# A nanobody against a DUF2541 family protein

The target is a DUF2541 family protein from a Lentisphaerota bacterium, and the sequence shown may be a single domain of it.

Target sequence: MKKWAWALLIVLLGAAVAMGGKKKDRWEALTELSAGKDAKEVAVNRSIRMVQIECLDGSVIINTLVVREGGAKDALTVGRRFNAGDKQDLDLGRVRNVTGLRISDGGRGRYRVSTK

Starting nanobody (VHH): QVQLVESGGGLVQAGGSLRLSCAASGYNLNNVAVGWFRQAPGKEREGVAAMSSSGSITLYADSVKGRFTISRDKGKNTVYLQMDSLKPEDTATYYCAALEGFGTDGEVEHWGQGTQVTVSS

Co-folded model of the target and the binder:
């Protein structure tokens, strides 16, 4: 019974007008992942303000996301199903020295994680 | 024994506003991830708004962006959802959710019982 804890969330945050600097606004692809059973740990090790998740094919559920700054964590319940082409921008609220991301996912699909 | 209790739901005309509250007992909502989910009849439960454990990250469903605002009052151990410009499509049972950490399986740890929001046209 408690396994059915969450549902889809469609969220758009931080997609507002970025300053139009060509080099400053470029998304940098970090990795591509296949959604599945186990949470993913993704190394970042850079200063970023924004994270984007984009579903590339299939259907992906993103349950939770944890932003790591060394030993510190900032956890978030996402609870969203993504179909191919769907994107989620995440504004971290400030520039952070992010060491990694932990992503709990599900479904059958692939997604790209990008930062800027 | 942890309880999350939602309140503030009801019947409202389209274009109106409601403020939902989620009060916790036996559990400290400070410094945990919190969120609001909703479920309409015949549909999957979907996330509506979320605030990260630090409070510095917020996310909203595309369908409610710009109309709904999540907030937290740490002194009252309460999470709020301000819902403005309500539409009939917002009709659902709304649930408060909390996740203390990512240590187990990354699923929501605590759910409220739900409060009904009905938006008439």
């Amino acid at each position: 019974m408690k396994k059915w804890a969450w549902a889809l969330l469609i969220v758009l945050l931080g997609a507002a007008v970025a300053m139009g600097g060509k080099k400053k606004d470029r998304w940098e692809a970090l990795t591509e992942l296949s959604a599945g059973k186990d949470a993913k740990e993704v190394a970042v090790n850079r200063s970023i303000r924004m994270v984007q998740i984009e579903c590339l094919d299939g259907s992906v559920i993103i349950n939770t996301l944890v932003v790591r700054e060394g030993g510190a964590k900032d956890a978030l319940t996402v609870g969203r199903r993504f179909n191919a082409g769907d994107k989620q921008d995440l504004d971290l609220g400030r520039v952070r020295n992010v060491t990694g991301l932990r992503i709990s996912d599900g479904g059958r699909g692939r997604y790209r994680v990008s930062t800027k | 024994q942890v309880q999350l209790v939602e309140s503030g739901g009801g019947l409202v005309q389209a274009g109106g506003s409601l403020r939902l509250s989620c009060a916790a007992s036996g559990y400290n909502l400070n410094n945990v991830a919190v969120g609001w989910f909703r479920q309409a009849p015949g549909k999957e439960r979907e996330g509506v708004a979320a605030m990260s454990s630090s409070g510095s990250i917020t996310l909203y469903a595309d369908s409610v962006k710009g109309r709904f605002t999540i907030s937290r009052d740490k002194g009252k151990n309460t999470v709020y959802l301000q819902m403005d410009s309500l539409k009939p499509e917002d009709t659902a049972t709304y649930y408060c959710a909390a996740l203390e950490g990512f240590g187990t399986d990354g699923e929501v740890e605590h759910w409220g019982q739900g409060t009904q929001v009905t938006v008439s046209s």

The site lies mostly on strands and includes target residues T64, V66, D74 to T77, R81, L90, R96, R102 and S104, along with loop residues such as V78 and L92. Numbering runs sequentially along each chain and follows no antibody scheme.

Every structure here is a model, and every verdict on binding is a prediction drawn from it, with nothing measured. Each design makes one or more replacements in the nanobody and is compared with the running best, which begins as the starting sequence.

## The CDR2 segment

How does S56L fare in CDR2?

The calculation strongly disfavors it. S56 hydrogen-bonds to target D74 and R96, whereas the leucine design finds no reliable binding position. Leucine has no hydroxyl to offer these charged partners, which probably explains the result.

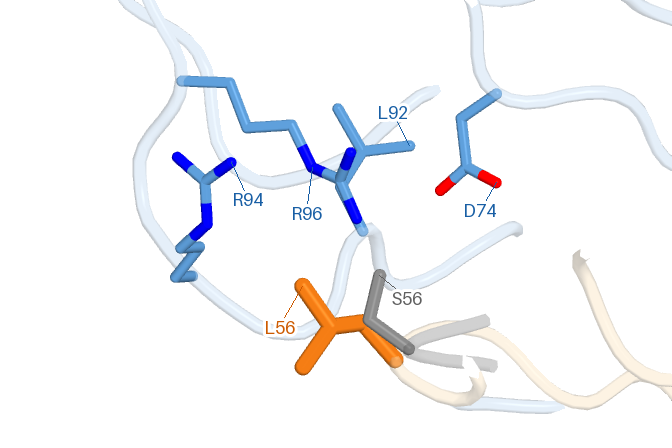
S56L is overlaid on the earlier pose near target D74 and R96, with the old side chain gray, the new one orange and target residues blue. Throughout, dashed lines are the polar contacts of just the one model drawn; the text goes by what most predictions agree on, which may be fewer bonds.

What does L59I do, further along CDR2?

It is expected to make little difference, so leucine stays. L59 rests against target L76, V78, Q88 and L90. Isoleucine keeps the hydrophobic partners but gives up Q88, and the binder's I57 loses touch with L90. This patch seems to accept either branching pattern.

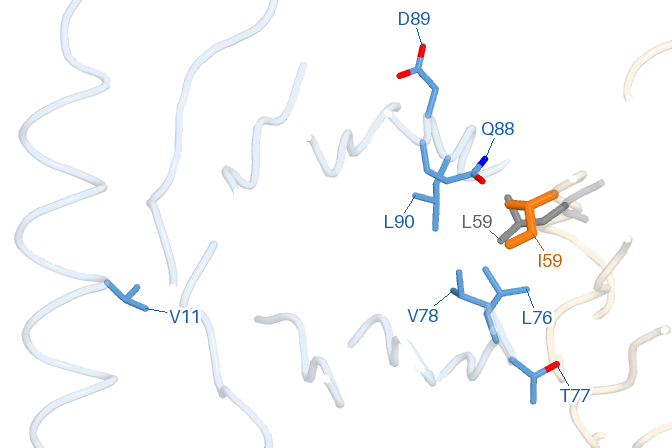
L59I is shown with target L76, V78, Q88 and L90.

What about the neighboring replacement T58A?

This one is expected to hurt badly. T58 has no lasting contact with the target, yet the alanine design cannot be placed with confidence. The contacts offer no explanation, though threonine's preference for strands may help hold the binder's I57 and L59 in position.

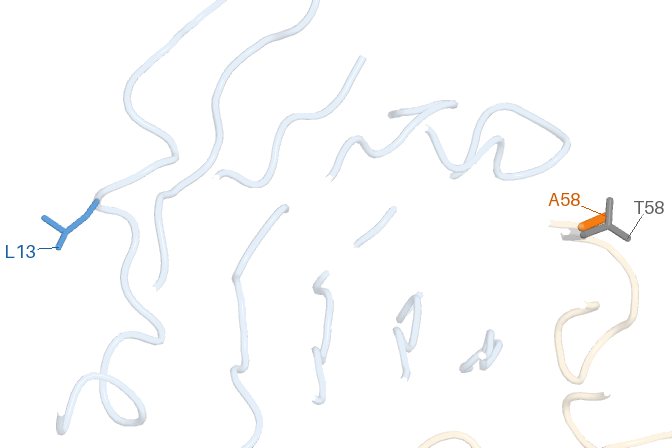
T58A is shown with target L13.

## Across the three CDRs

How does G35F + L99F, in CDR1 and CDR3, compare?

The pair is strongly disfavored. G35 only grazes target T77, while L99 lies against target T64 and T77. With both phenylalanines present, the model settles on no dependable complex. The rings may crowd the same spot, but neither is tested alone.

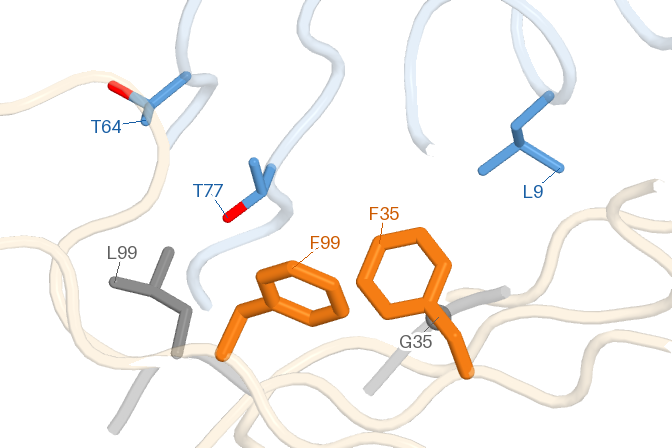
G35F + L99F is shown with target L9, T64 and T77.

What happens with I57H + G106Q, in CDR2 and CDR3?

The calculation comes out heavily against it. I57 nestles among target L76, L90, L92 and R96, and G106 skims target N63, T64 and S104. The new design has no trustworthy placement. A polar ring plausibly suits the leucine patch poorly, although either replacement could be responsible.

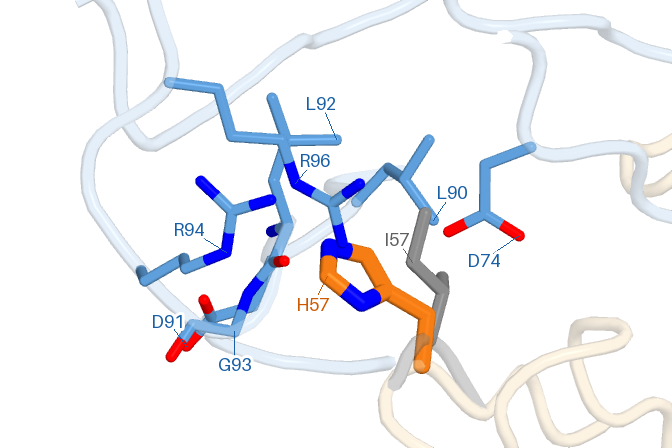
I57H is overlaid on the earlier pose near target L90, L92 and R96.

And G106P on its own?

It is expected to hurt greatly. Glycine's light contact with target N63, T64 and S104 gives way to an uncertain binding position. Proline restricts the backbone and removes its amide hydrogen, so CDR3 may be unable to keep its shape.

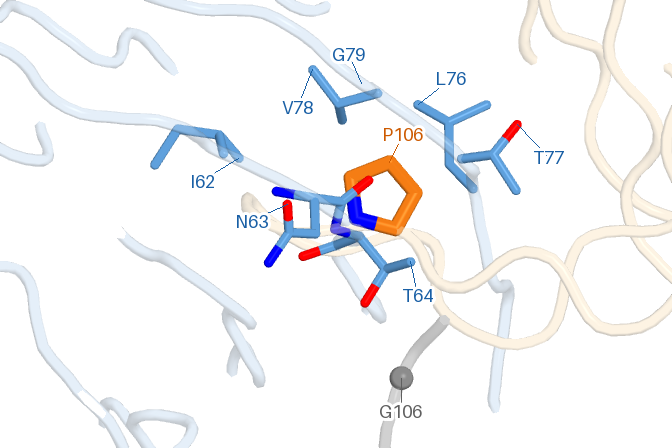
G106P is overlaid on the earlier pose near target N63, T64 and T77.

Where does S54Y + G106F, in CDR2 and CDR3, stand?

It falls far below the running best in the calculation. S54 hydrogen-bonds to target D74 through both backbone and side chain, while G106 sits close to the target surface. With aromatic rings at both positions, no convincing complex emerges, and their effects cannot be separated.

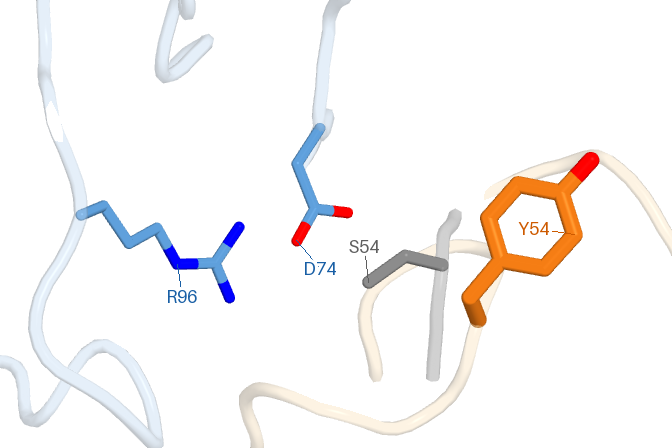
S54Y is overlaid on the earlier pose near target D74 and R96.

How does G106S compare?

It too is strongly disfavored. Even this small side chain, beside target N63 and T64, leaves the placement unresolved. Every replacement tried here fares badly, alone or paired, which suggests that the position needs glycine's tiny size or its backbone freedom.

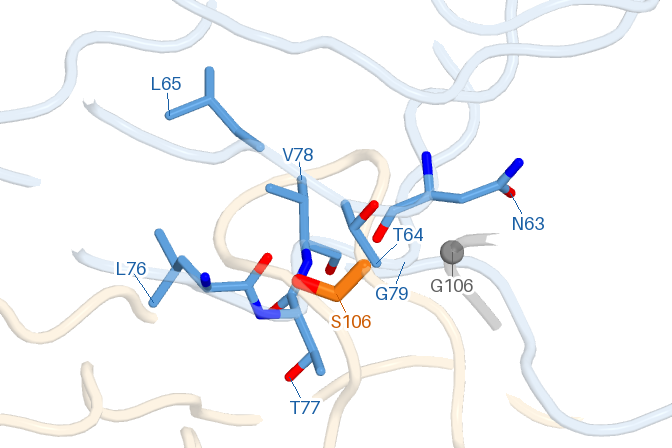
G106S is overlaid on the earlier pose near target N63, T64 and T77.

## CDR3 and the other loops

What is the effect of D105N in CDR3?

The calculation favors it, and it becomes the running best. D105 only brushes target S104, whereas N105 hydrogen-bonds to it through the binder's backbone. Asparagine keeps aspartate's size without the charge. Since the bond comes from the backbone, the side chain probably acts by letting the loop sit differently.

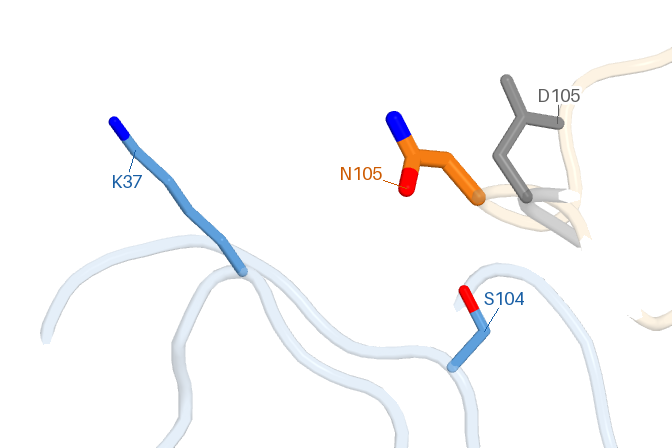
D105N is shown with target K37 and S104.

With N105 in place, how does S54P do in CDR2?

A large loss is expected. Serine's backbone and side-chain hydrogen bonds to target D74 are replaced by a complex too uncertain to read. Proline has neither a hydroxyl nor an amide hydrogen to donate. Like the tyrosine tried earlier, it probably cannot reproduce serine's close fit around the carboxylate.

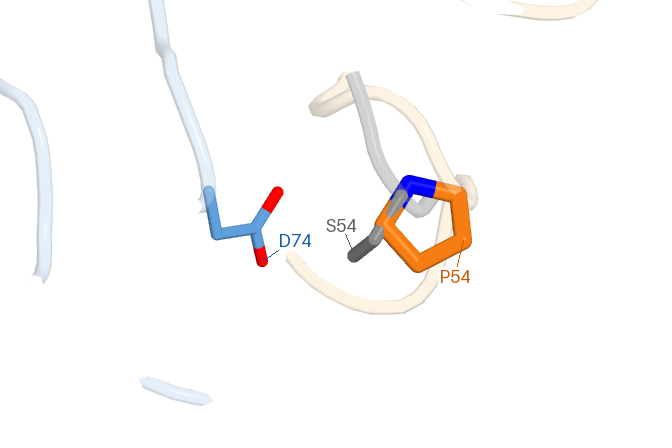
S54P is overlaid on the earlier pose near target D74.

What does N105F bring to CDR3?

It is expected to hurt. The backbone hydrogen bond to target S104 fades to a glancing contact, and the binder's G47 loses its backbone bond with target G79. The ring gains no real packing in return and may shift how the nanobody sits.

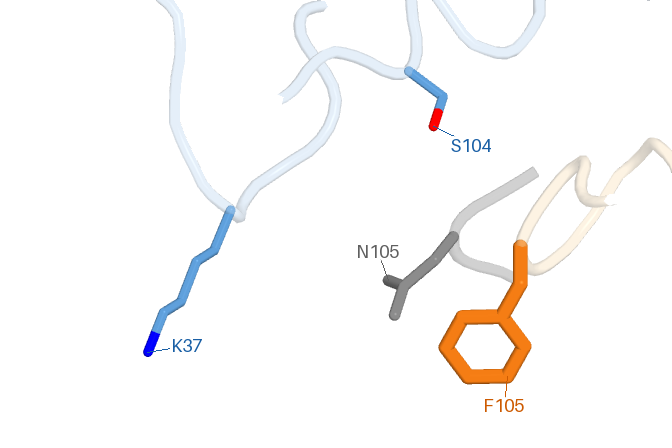
N105F is shown with target K37 and S104.

How is S53G + L59F, both in CDR2, judged?

The calculation disfavors it by a wide margin. S53 uses backbone and side chain to hydrogen-bond with target D74 and the backbone of A75, while L59 covers the patch around target L76. The new design has no reliable placement. The missing hydroxyl, the bulkier ring or both could be the cause.

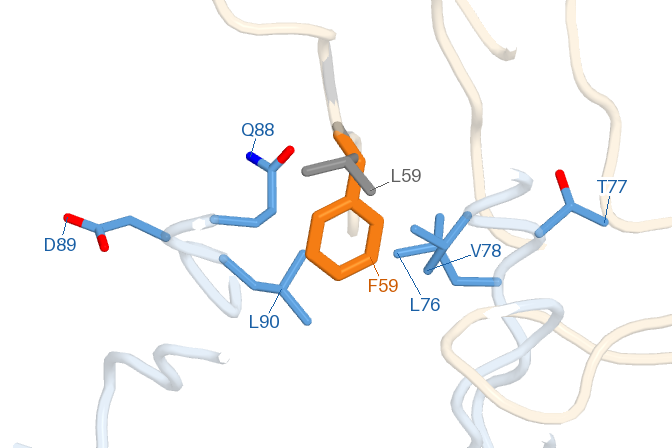
L59F is overlaid on the earlier pose near target L76, V78, Q88 and L90.

What comes of N28T + F102Y, in CDR1 and CDR3?

The pair is expected to help, and both replacements join the running best. Position 28 makes no persistent target contact before or after. F102, by now resting on target A75, becomes a tyrosine that lies against target V66 and K73 and forms a backbone hydrogen bond to target R102.

The binder's G103 also gains a backbone bond to that arginine, while L99 loses contact with target T77. Tyrosine may suit this mix of hydrophobic and charged neighbors, but without separate designs neither replacement can take the credit.

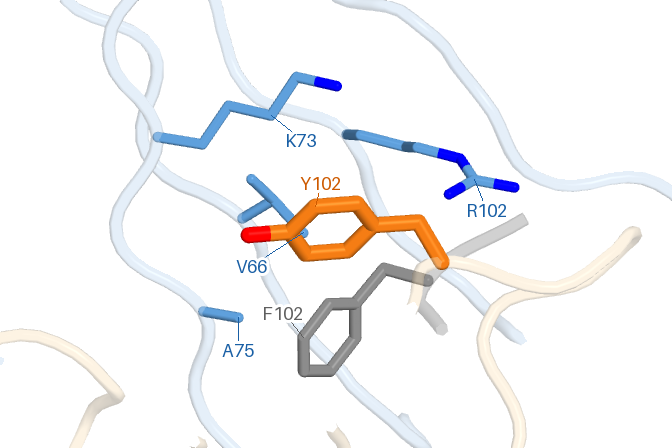
F102Y is shown with target V66, K73, A75 and R102.

On this background, how does N105Y fare?

It is disfavored by the calculation. Tyrosine trades the backbone bond to target S104 for a faint touch. The binder's F37 also loses contact with target T77, and G106 loses a backbone bond to target T64. As with phenylalanine, bulk seems to unsettle the loop, so losing the charge is probably only part of asparagine's advantage.

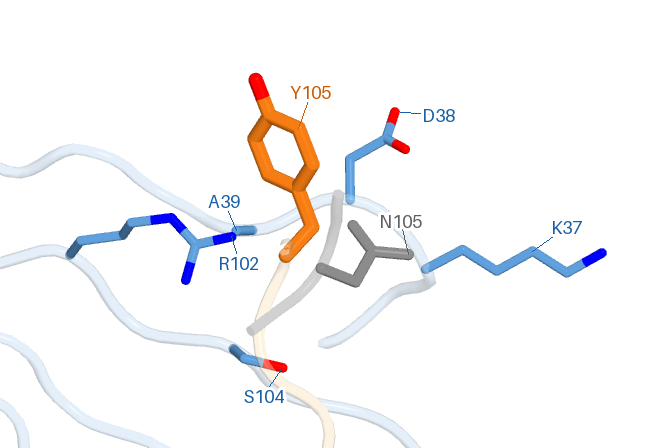
N105Y is shown with target K37, A39 and S104.

## CDR2 at the strand surface

What does I57V change?

It is expected to hurt severely. Valine still meets target L76, L90 and L92 but no longer reaches R96. It is only one carbon smaller than isoleucine, so the size of the drop suggests that this position must be filled closely.

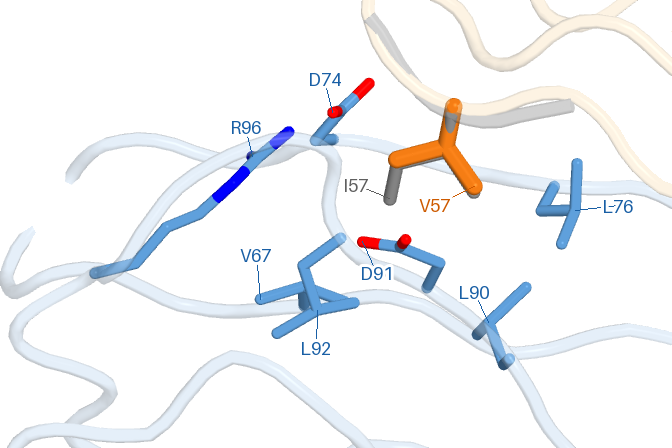
I57V is shown with target L76, L90, L92 and R96.

And I57T at the same position?

The calculation strongly disfavors this as well. Isoleucine's packing against the target's leucines and R96 gives way to a doubtful placement. Threonine is as short as valine and also polar. Together with the histidine design, these results point to a need for both hydrophobicity and isoleucine's shape.

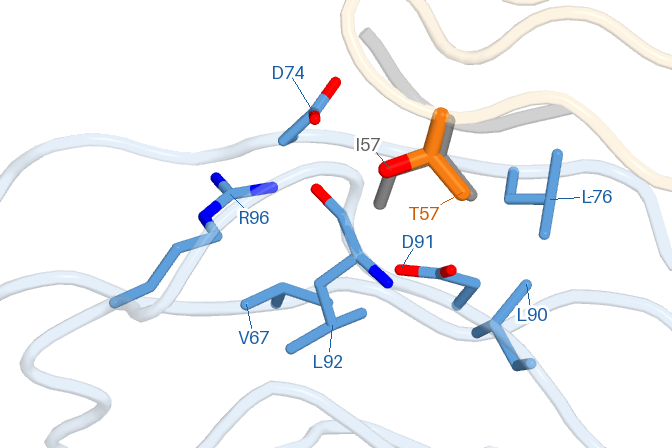
I57T is shown with target L76, L90, L92 and R96.

How does S52M turn out?

It is expected to do substantial harm. S52 hydrogen-bonds to target D74 while touching L76, and the methionine design cannot be positioned reliably. Although methionine might seem a match for leucine, it lacks the hydroxyl and is probably too long for the space.

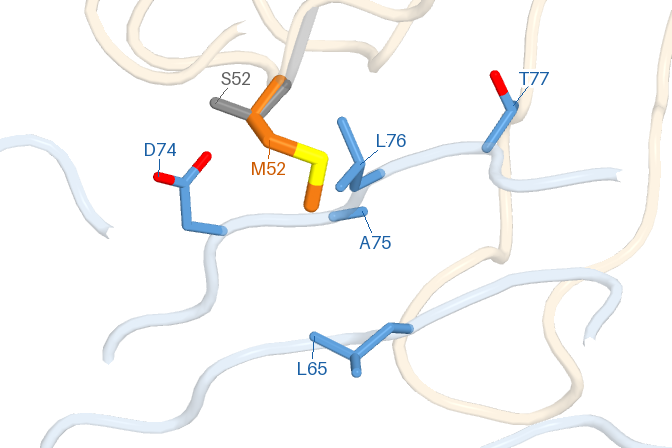
S52M is overlaid on the earlier pose near target D74, A75 and L76.

## CDR1 and CDR3

What is the verdict on G35Y + N105F, in CDR1 and CDR3?

The combination is heavily disfavored. Y35 presses against target T77, which glycine only grazed, but F105 loses the bond to target S104 and merely skims N63. The binder's A33 parts from target L76, and F37 from target T77 and G79.

The tyrosine may prop the surfaces apart. Its share is uncertain, because N105F was already disfavored alone on an earlier background.

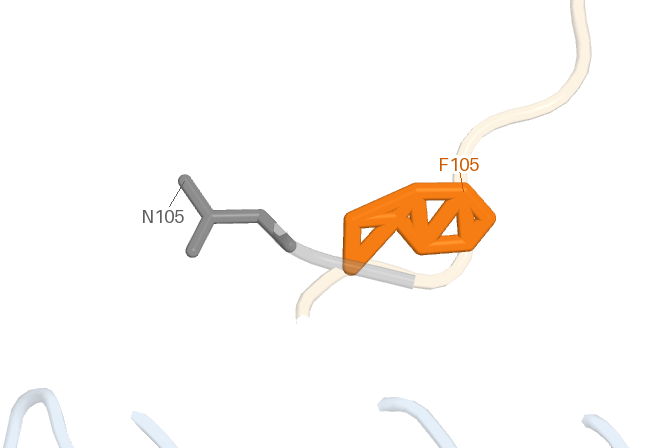
N105F is shown with the old binder laid onto the new pose and no target residue near enough to draw.

What does E109H do in CDR3?

The calculation favors it, and it is kept. E109 has no regular target contact, whereas histidine both hydrogen-bonds to target T77 and rests against it. The binder's E107 gains a hydrogen bond and packing with target T64, plus a salt bridge to target R102.

These gains apparently outweigh the loss of the G47 bond with target G79, the A50 contact with target L76 and the N105 bond to target S104. A compact, polar ring seems well matched to threonine's hydroxyl and methyl groups.

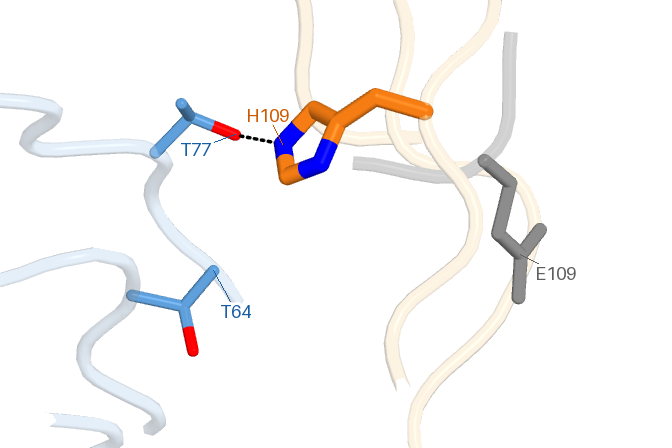
E109H is shown with target T64 and T77.

## The whole interface

The best design overall carries N28T + F102Y + D105N + E109H. It is strongly favored over the start, and its predicted interface is confident.

Final sequence: QVQLVESGGGLVQAGGSLRLSCAASGYTLNNVAVGWFRQAPGKEREGVAAMSSSGSITLYADSVKGRFTISRDKGKNTVYLQMDSLKPEDTATYYCAALEGYGTNGEVHHWGQGTQVTVSS

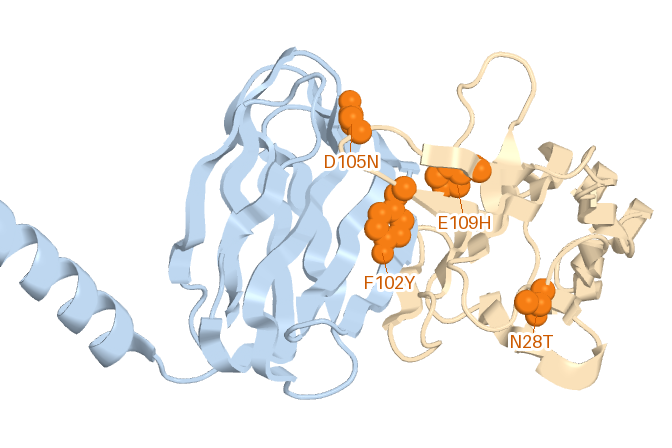
The final complex shows the target in pale blue and the binder in pale orange, with side chains that differ from the start as orange spheres.

The predictions favor small hydroxyl side chains at binder positions 52, 53, 54 and 56, gathered around target D74. Beside them, the target's leucine patch wants isoleucine at 57 and accepts leucine or isoleucine at 59. T58 is worth keeping despite its lack of contacts. In the binder's framework, F37 covers target T77 and G79, and E44 pairs with target R81.

In CDR3, the models favor asparagine at 105, glycine at 106 and histidine at 109 facing target T77, with E107 reaching target T64 and R102. Tyrosine at 102 fits against target V66, A75 and R102, though it is tested only together with N28T.

The predictions argue against bulky side chains or proline among the CDR2 serines, shorter or polar residues at 57, aromatic rings at 105 and any replacement of G106. Rings at 35 also look risky, although they appear only in paired designs.